# Nanobody substitutions at a helical site on a DUF7041 domain

The site studied here, on a DUF7041 domain-containing protein from Bilateria, places leucines among acidic and other polar side chains on a largely helical surface. A binder has to cover the nonpolar patches without leaving the nearby carboxylates stripped of water and short of partners. All structures and binding outcomes below are computed, and none comes from an experiment.

Target sequence: MHAVALKLPEFWQEHAAVWFAQAEAQFALRGITQEDTKYFYVVAALNSSTASRVLSLLQDPPEDDKYLALKQLLLETFELSEPERARKLLTLPGWGILNRRS

Starting nanobody (VHH): QVQLQESGGGLVQAGDSLRLSCAASGRTFKLYAVGWFRQAPGKEREFVAASGKGTYYADSVKGRFTISRNNAKNTVYLQMNSLKPEDTAVYYCVARNPYMGSGPITEAEVGYWGQGTQVTVSS

Computed backbone of the complex, before any changes:
């Protein structure tokens, strides 16, 4: 039985935790367990903006645990704090549009 | 993702020694720079020591404090010798992603803070 090719969707900067939950489900469905393999799938899903933010890791990855290191760095770089998430939700265009229609 | 829990604080006399411990969670602990900040009453938090790719100390504690780590136990230790009243502070365990900085840990670089443990040095 041949594995189906996997291509992850482009990384979601504003929904990093959800993106990883979905990526890990795809890895599990395909039996992908190796740190290096998961690492390269994630790297291939980064656009230039995201890759530039984590360039120091891409240029000098750790010897072991590459996927875990990249995952932690992406989450720490892009995951908003609770106050920042709440503030962002209150400023979404949908909130302003609803108010103006009355 | 990283949780930090300090222990070992207390009341001691000037000249005494005290050992702080920081228990960390997570498989990624060995990748992080882990260290200590402290905050004395009415003062800003200040860097004390860090263990990462290298070992770094604030000038005020060099020669008296020693940081060490045991990655198998996910624990970092701060051995504090020759304590002075000016060492009185809340001591916080801190962790910084190694890809967000190097050397001594700046407050802006800290990704995770412990709850703090009080150290009081009486004269």
């Amino acid at each position: 039985m041949h594995a189906v090719a996997l291509k992850l969707p482009e990384f979601w900067q504003e929904h990093a935790a959800v993106w990883f939950a979905q990526a890990e489900a795809q890895f599990a469905l395909r039996g992908i367990t190796q740190e290096d393999t998961k690492y390269f799938y994630v790297v291939a899903a980064l656009n230039s903006s995201t890759a530039s933010r984590v360039l120091s890791l891409l240029q000098d990855p750790p010897e072991d645990d590459k996927y875990l290191a990249l995952k932690q760095l992406l989450l720490e770089t892009f995951e908003l704090s609770e106050p920042e998430r709440a503030r962002k939700l209150l400023t979404l265009p949908g909130w302003g549009i609803l108010n103006r229609r009355s | 993702q990283v949780q930090l829990q300090e222990s070992g604080g207390g009341l001691v006399q000037a000249g005494d020694s005290l050992r702080l411990s920081c228990a960390a969670s997570g498989r990624t602990f060995k990748l992080y720079a882990v260290g200590w900040f402290r905050q004395a009453p009415g003062k800003e938090r200040e860097f004390v020591a860090a263990s990462g790719k290298g070992t770094y100390y604030a000038d005020s504690v060099k020669g008296r404090f020693t940081i060490s780590r045991n990655n198998a136990k996910n624990t970092v230790y701060l051995q504090m010798n020759s304590l002075k009243p000016e060492d009185t502070a809340v001591y916080y365990c801190v962790a910084r992603n190694p890809y967000m900085g190097s050397g001594p840990i700046t407050e802006a670089e800290v990704g995770y803070w412990g709850q703090g443990t009080q150290v009081t040095v009486s004269s």

Numbering is sequential along each chain and follows no antibody scheme. Each trial makes one or more substitutions in the template, the best design so far, and is ranked against it for predicted binding. The starting nanobody meets the target through its CDR1 and CDR3 loops.

## Aromatic contacts in CDR1 and CDR3

Trial 1 makes Y32R in CDR1, replacing a tyrosine that lies against target E76 and hydrogen-bonds to it. The variant ranks far lower, and no reliable pose emerges. Arginine could in principle pair with the glutamate, but a flexible charged chain is apparently a poor replacement for a ring here.

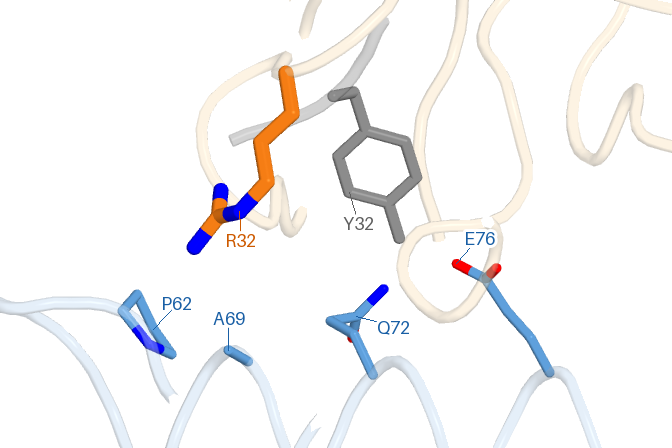
Y32R near target P62, A69, Q72 and E76, with the old side chain gray, the new one orange and target residues blue. Here and below, any dashes link polar atoms that lie close in one sampled model; the description keeps to bonds found in a majority of the models.

Trial 2 replaces the same E76-bonded tyrosine through Y32W, and ranks lower. The tryptophan touches and hydrogen-bonds to target Q72 instead. Binder M100 loses contact with target E76 and T77, and the salt bridge to target D65 passes from binder K30 to R27. The larger ring probably cannot present its donor to E76, and it seems to unsettle neighboring contacts.

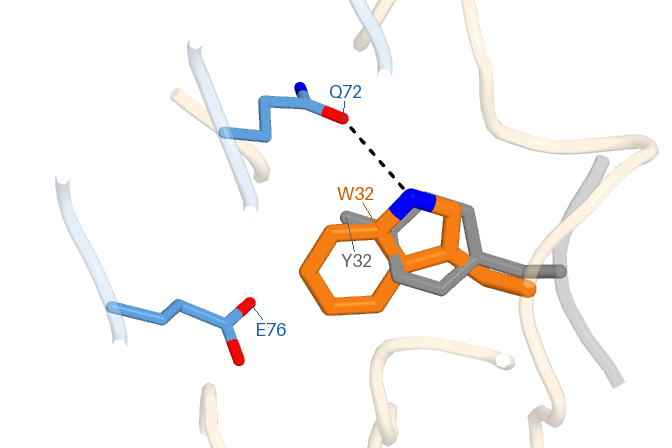
Y32W with target Q72 and E76.

Trial 3 turns to CDR3 with Y99W. The tyrosine rests on target S56, L57 and L73 and hydrogen-bonds to the backbone of D60. This design ranks far lower and cannot be placed with confidence. Tryptophan is bulkier and has no hydroxyl, so it may match neither the space nor the backbone partner.

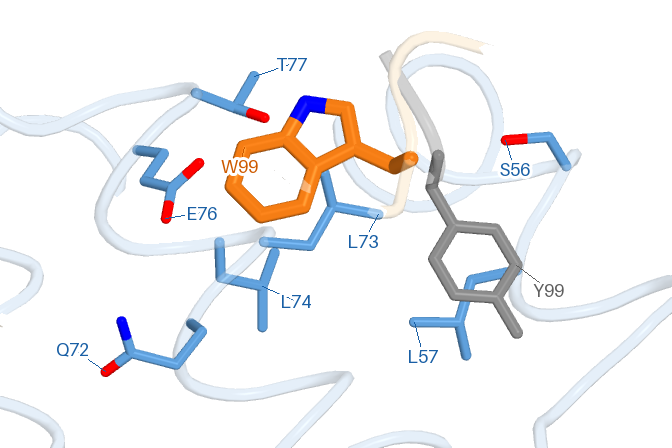
Y99W among target residues including S56, L57 and L73.

Trial 4 combines R27L, Y32F and Y99P. Binder R27 forms a salt bridge with target E35 and touches L68, while the tyrosines hold the contacts just described. The combination ranks far lower, with no dependable pose. Each substitution removes a polar group, and proline also removes an aromatic ring and constrains the loop, but their effects cannot be separated. The starting design remains the template.

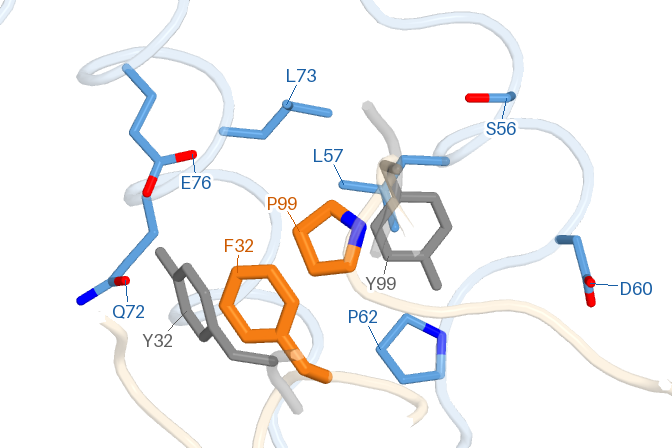
Y99P and Y32F with target residues including S56, L57, D60 and E76.

## CDR2 and the base of CDR3

Trial 5 introduces G52D in CDR2 with E109D and G111L in CDR3. None of the original residues has a steady contact with the target. The result ranks higher, and all three substitutions enter the template. L111 now lies against target E76, while binder N97 no longer packs there and neither aspartate makes a steady contact. Leucine may cover the glutamate's methylene groups as glycine cannot, although this trial does not isolate its contribution.

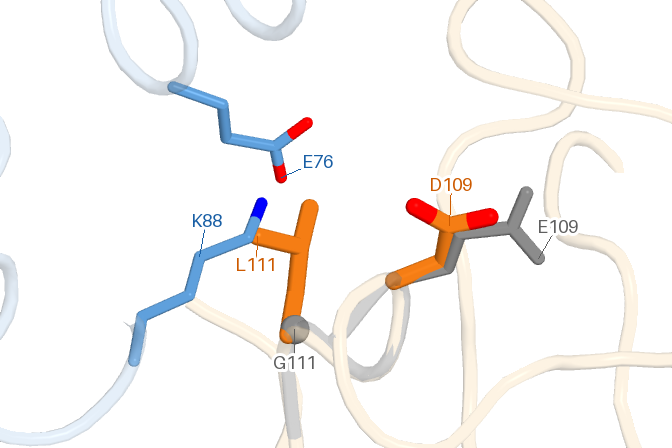
G111L and E109D with target E76 and K88.

## CDR1 and its surroundings

Trial 6 tests R27K at a residue that, in the current template, only grazes target L68. The ranking is about the same, and the template stays. Lysine grazes L68 too, in a shifted pose. With so little contact, the choice between these basic side chains seems unimportant.

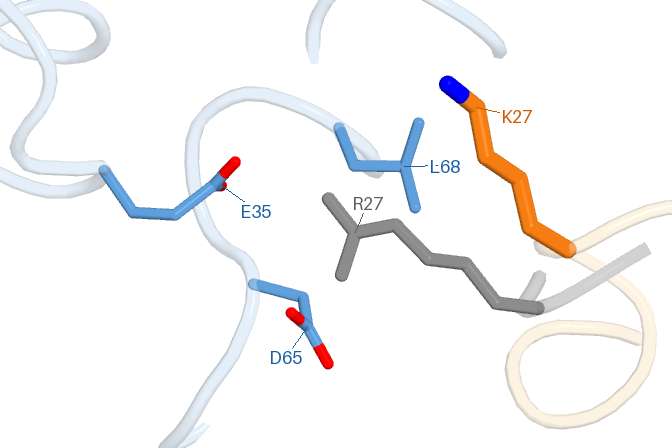
R27K with target E35, D65 and L68.

In trial 7, Y32H replaces the tyrosine that contacts and hydrogen-bonds to target E76. The design ranks higher and becomes the template. The pose shifts, and histidine keeps the hydrogen bond while resting on both Q72 and E76. A compact polar ring probably fits these helical neighbors better than tyrosine or tryptophan, while offering a rigid face that arginine lacks.

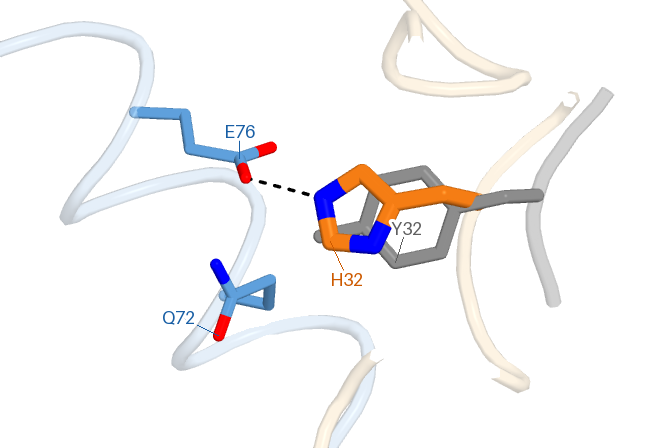
Y32H with target Q72 and E76.

Trial 8 makes V34M, where the binder's valine has no steady target contact. The rank is essentially unchanged, so valine is retained. The pose moves, but methionine also stays clear of the target, consistent with a position that points into the nanobody.

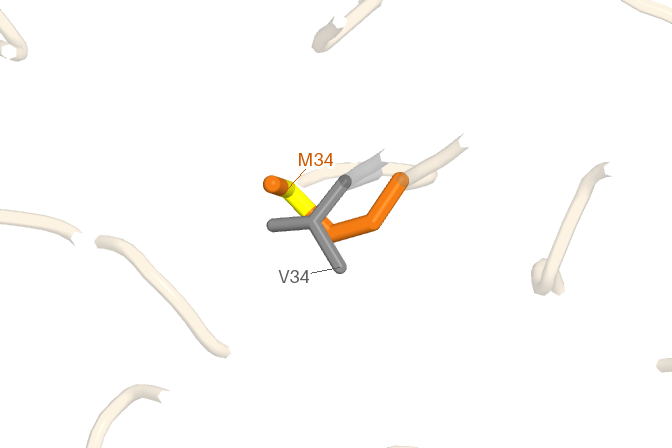
V34M, with no target residue close enough to be drawn.

Trial 9 applies K30R to the lysine that forms a salt bridge with target D65. The variant ranks level with the template and is not adopted. Arginine makes the same bridge, suggesting that either cation serves this loop aspartate.

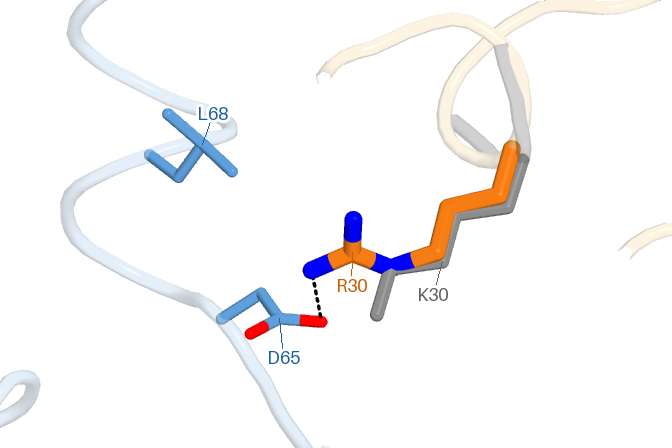
K30R with target D65 and L68.

## Both loops along the E76 helix

Trial 10 combines H32Y, M100E and T106R. Binder H32 contacts target Q72 and E76, M100 lies across L73, E76 and T77, and T106 has no steady contact. The design ranks far lower and yields no trustworthy pose. M100E is a plausible cause, since it would put a carboxylate against a leucine and beside another acid. However, the favorable histidine is lost too, and the effect of T106R is unknown.

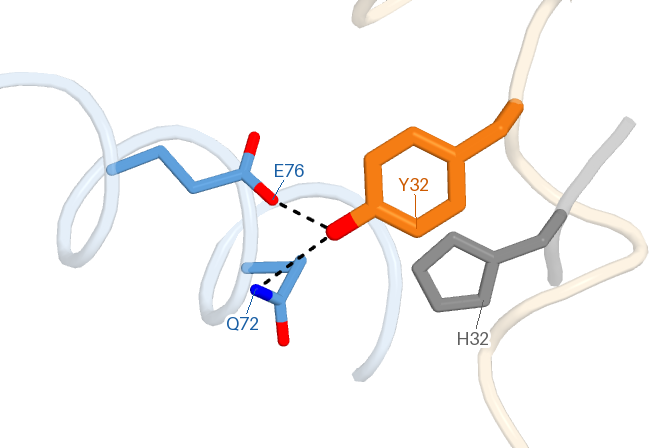
H32Y with target Q72 and E76.

Trial 11 brings together L31F, M100L and L111G. Binder L31 touches target L68, M100 spans L73, E76 and T77, and L111 rests on E76. This variant ranks far lower, and its placement is uncertain. Phenylalanine adds bulk, leucine branches where methionine is slender, and glycine removes a contacting side chain. Any of these could spoil the fit.

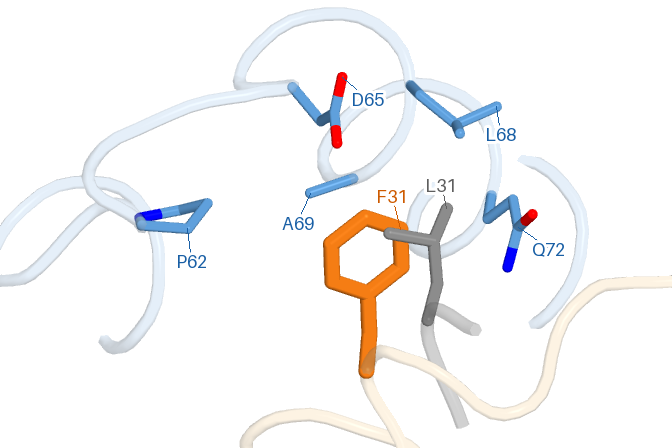
L31F with target residues including D65, L68, A69 and Q72.

Trial 12 makes only H32Q, replacing the ring that lies on target Q72 and E76 and hydrogen-bonds to the latter. It ranks far lower, with no reliable pose. Glutamine has a similar reach and can donate a hydrogen bond, so those properties alone appear insufficient. As with arginine, the missing ring is the likely problem.

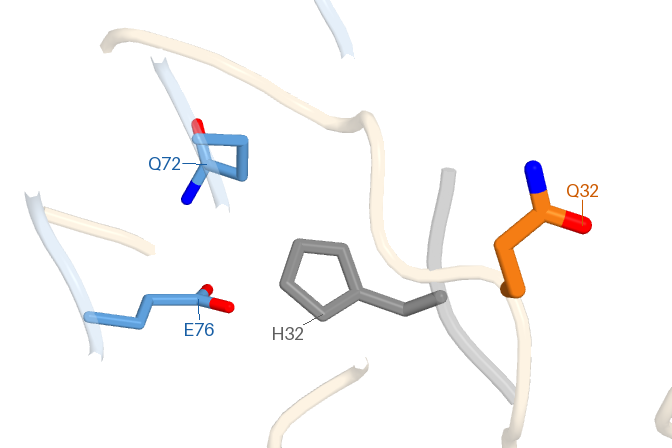
H32Q with target Q72 and E76.

Trial 13 introduces P98I in CDR3, at a proline with no steady target contact. The variant ranks higher and is carried forward as the template. Isoleucine makes no steady contact either, but the pose shifts and neighboring binder N97 now packs against target L73. The benefit is probably indirect, as releasing proline's backbone constraint may let the loop settle against the helix.

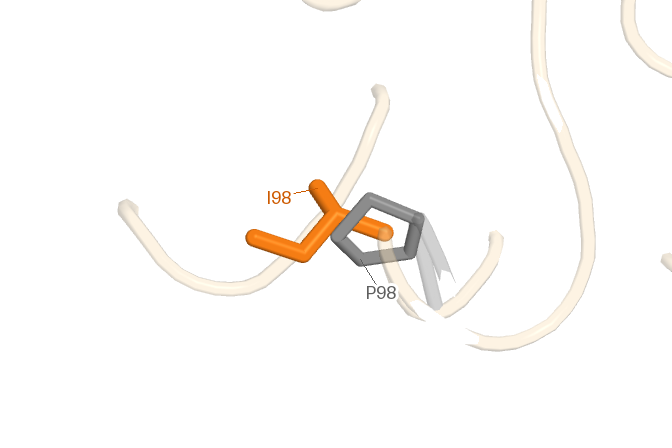
P98I, with no target residue near enough to be shown.

Trial 14 combines L31R, Y99R and L111I. In this template, binder L31 touches target L68, A69 and Q72, and L111 touches E76. Y99 lies on S56, L57 and L73, with hydrogen bonds to S56 and the D60 backbone. The design ranks far lower.

In a shifted pose, R31 forms a salt bridge with target D65 and still touches A69, R99 keeps the tyrosine's partners, and I111 still meets E76. However, position 31 leaves L68 and Q72, as does binder T28, and H32 also loses Q72. Looser CDR1 packing and a charge placed against leucines may outweigh the new bridge, though no substitution is isolated.

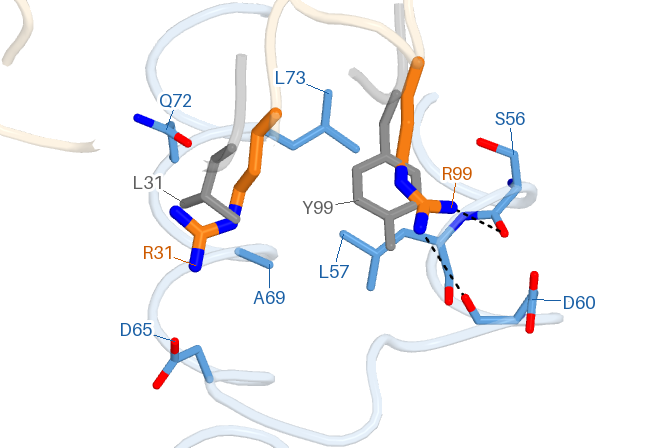
Y99R and L31R with target residues including S56, L57, D60, D65 and A69.

Trial 15 makes H32Y, T106S and L111G. Binder H32 contacts target Q72 and E76, L111 contacts E76, and T106 has no steady partner. The outcome is a lower rank. The pose shifts, and tyrosine hydrogen-bonds to Q72 and E76 but packs only on E76. Neither G111 nor S106 makes a steady contact, and binder L31 loses L68 and Q72. The added hydrogen bonding seems not to repay the lost packing, in line with trials 5 and 7.

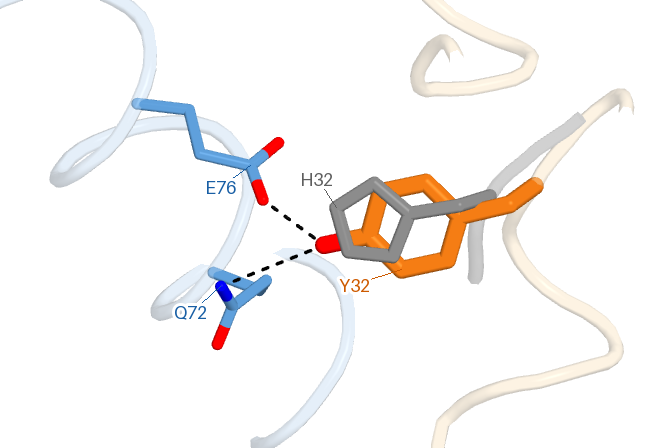
H32Y beside target Q72 and E76.

## The margins of the interface

Trial 16 tests T28S in CDR1, where threonine touches target L68 and Q72. The two designs rank about equally, and threonine stays. In a shifted pose, serine keeps Q72 but loses L68, suggesting that threonine's methyl group contributes little.

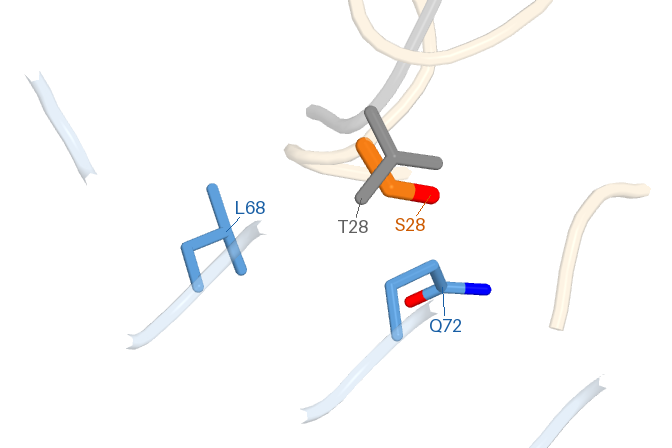
T28S with target L68 and Q72.

In trial 17, K30H replaces the lysine paired with target D65. The ranking hardly moves, and the template is kept. Histidine hydrogen-bonds to D65, while the pose shifts and binder L31 loses Q72. Since lysine, arginine and histidine perform similarly, a polar partner for D65 may be enough without a full salt bridge.

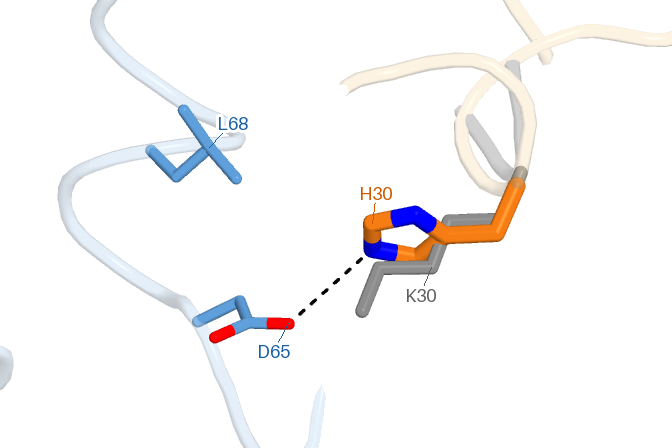
K30H with target D65 and L68.

Trial 18 makes L111Q at the CDR3 leucine resting on target E76. The variant ranks lower and is set aside. Glutamine still touches E76 in a shifted pose, binder Y112 gains a hydrogen bond to target Q72, and binder L31 loses its contact with Q72. This isolated substitution suggests that nonpolar cover suits the spot better than an amide, perhaps because E76 already has hydrogen-bond partners.

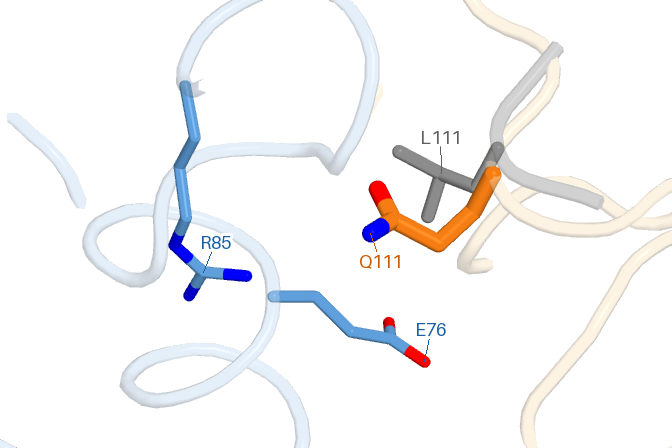
L111Q with target E76 and R85.

## The resulting interface

The best design is the template from trial 13, carrying Y32H, G52D, P98I, E109D and G111L. It ranks far higher than the starting nanobody, and its interface is predicted with confidence.

Final sequence: QVQLQESGGGLVQAGDSLRLSCAASGRTFKLHAVGWFRQAPGKEREFVAASDKGTYYADSVKGRFTISRNNAKNTVYLQMNSLKPEDTAVYYCVARNIYMGSGPITEADVLYWGQGTQVTVSS

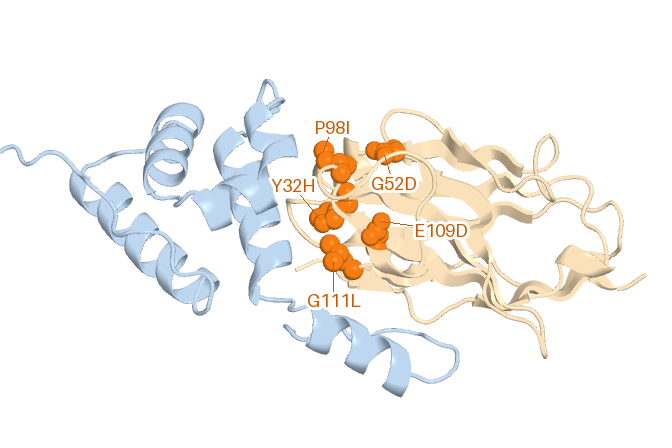
The final complex, with the target pale blue, the binder pale orange and side chains that differ from the start as orange spheres.

The predictions favor a binder that surrounds target E76 with both hydrogen bonds and close packing. Binder H32, N97 and Y112 supply the hydrogen bonds, while M100 and L111 add nonpolar cover. Position 32 does best with a compact polar ring that also meets Q72, and position 111 prefers leucine to glutamine. Isoleucine is favored over proline at 98, apparently through its effect on the loop.

Binder Y99 covers target S56, L57 and L73 and reaches the D60 backbone, and no replacement tried is part of a better design. M100 across L73 and T77, and L31 on L68, A69 and Q72, are also worth keeping as nonpolar contacts, although they are changed only in combinations. The margins are more tolerant, accepting either basic residue at 27, threonine or serine at 28, and several partners for D65 at 30.

The predictions argue against arginine, glutamine or tryptophan at 32 and tryptophan at 99. More tentatively, they disfavor charge at 31, 99 or 100, and any exchange of close packing along the helix for an extra polar bond.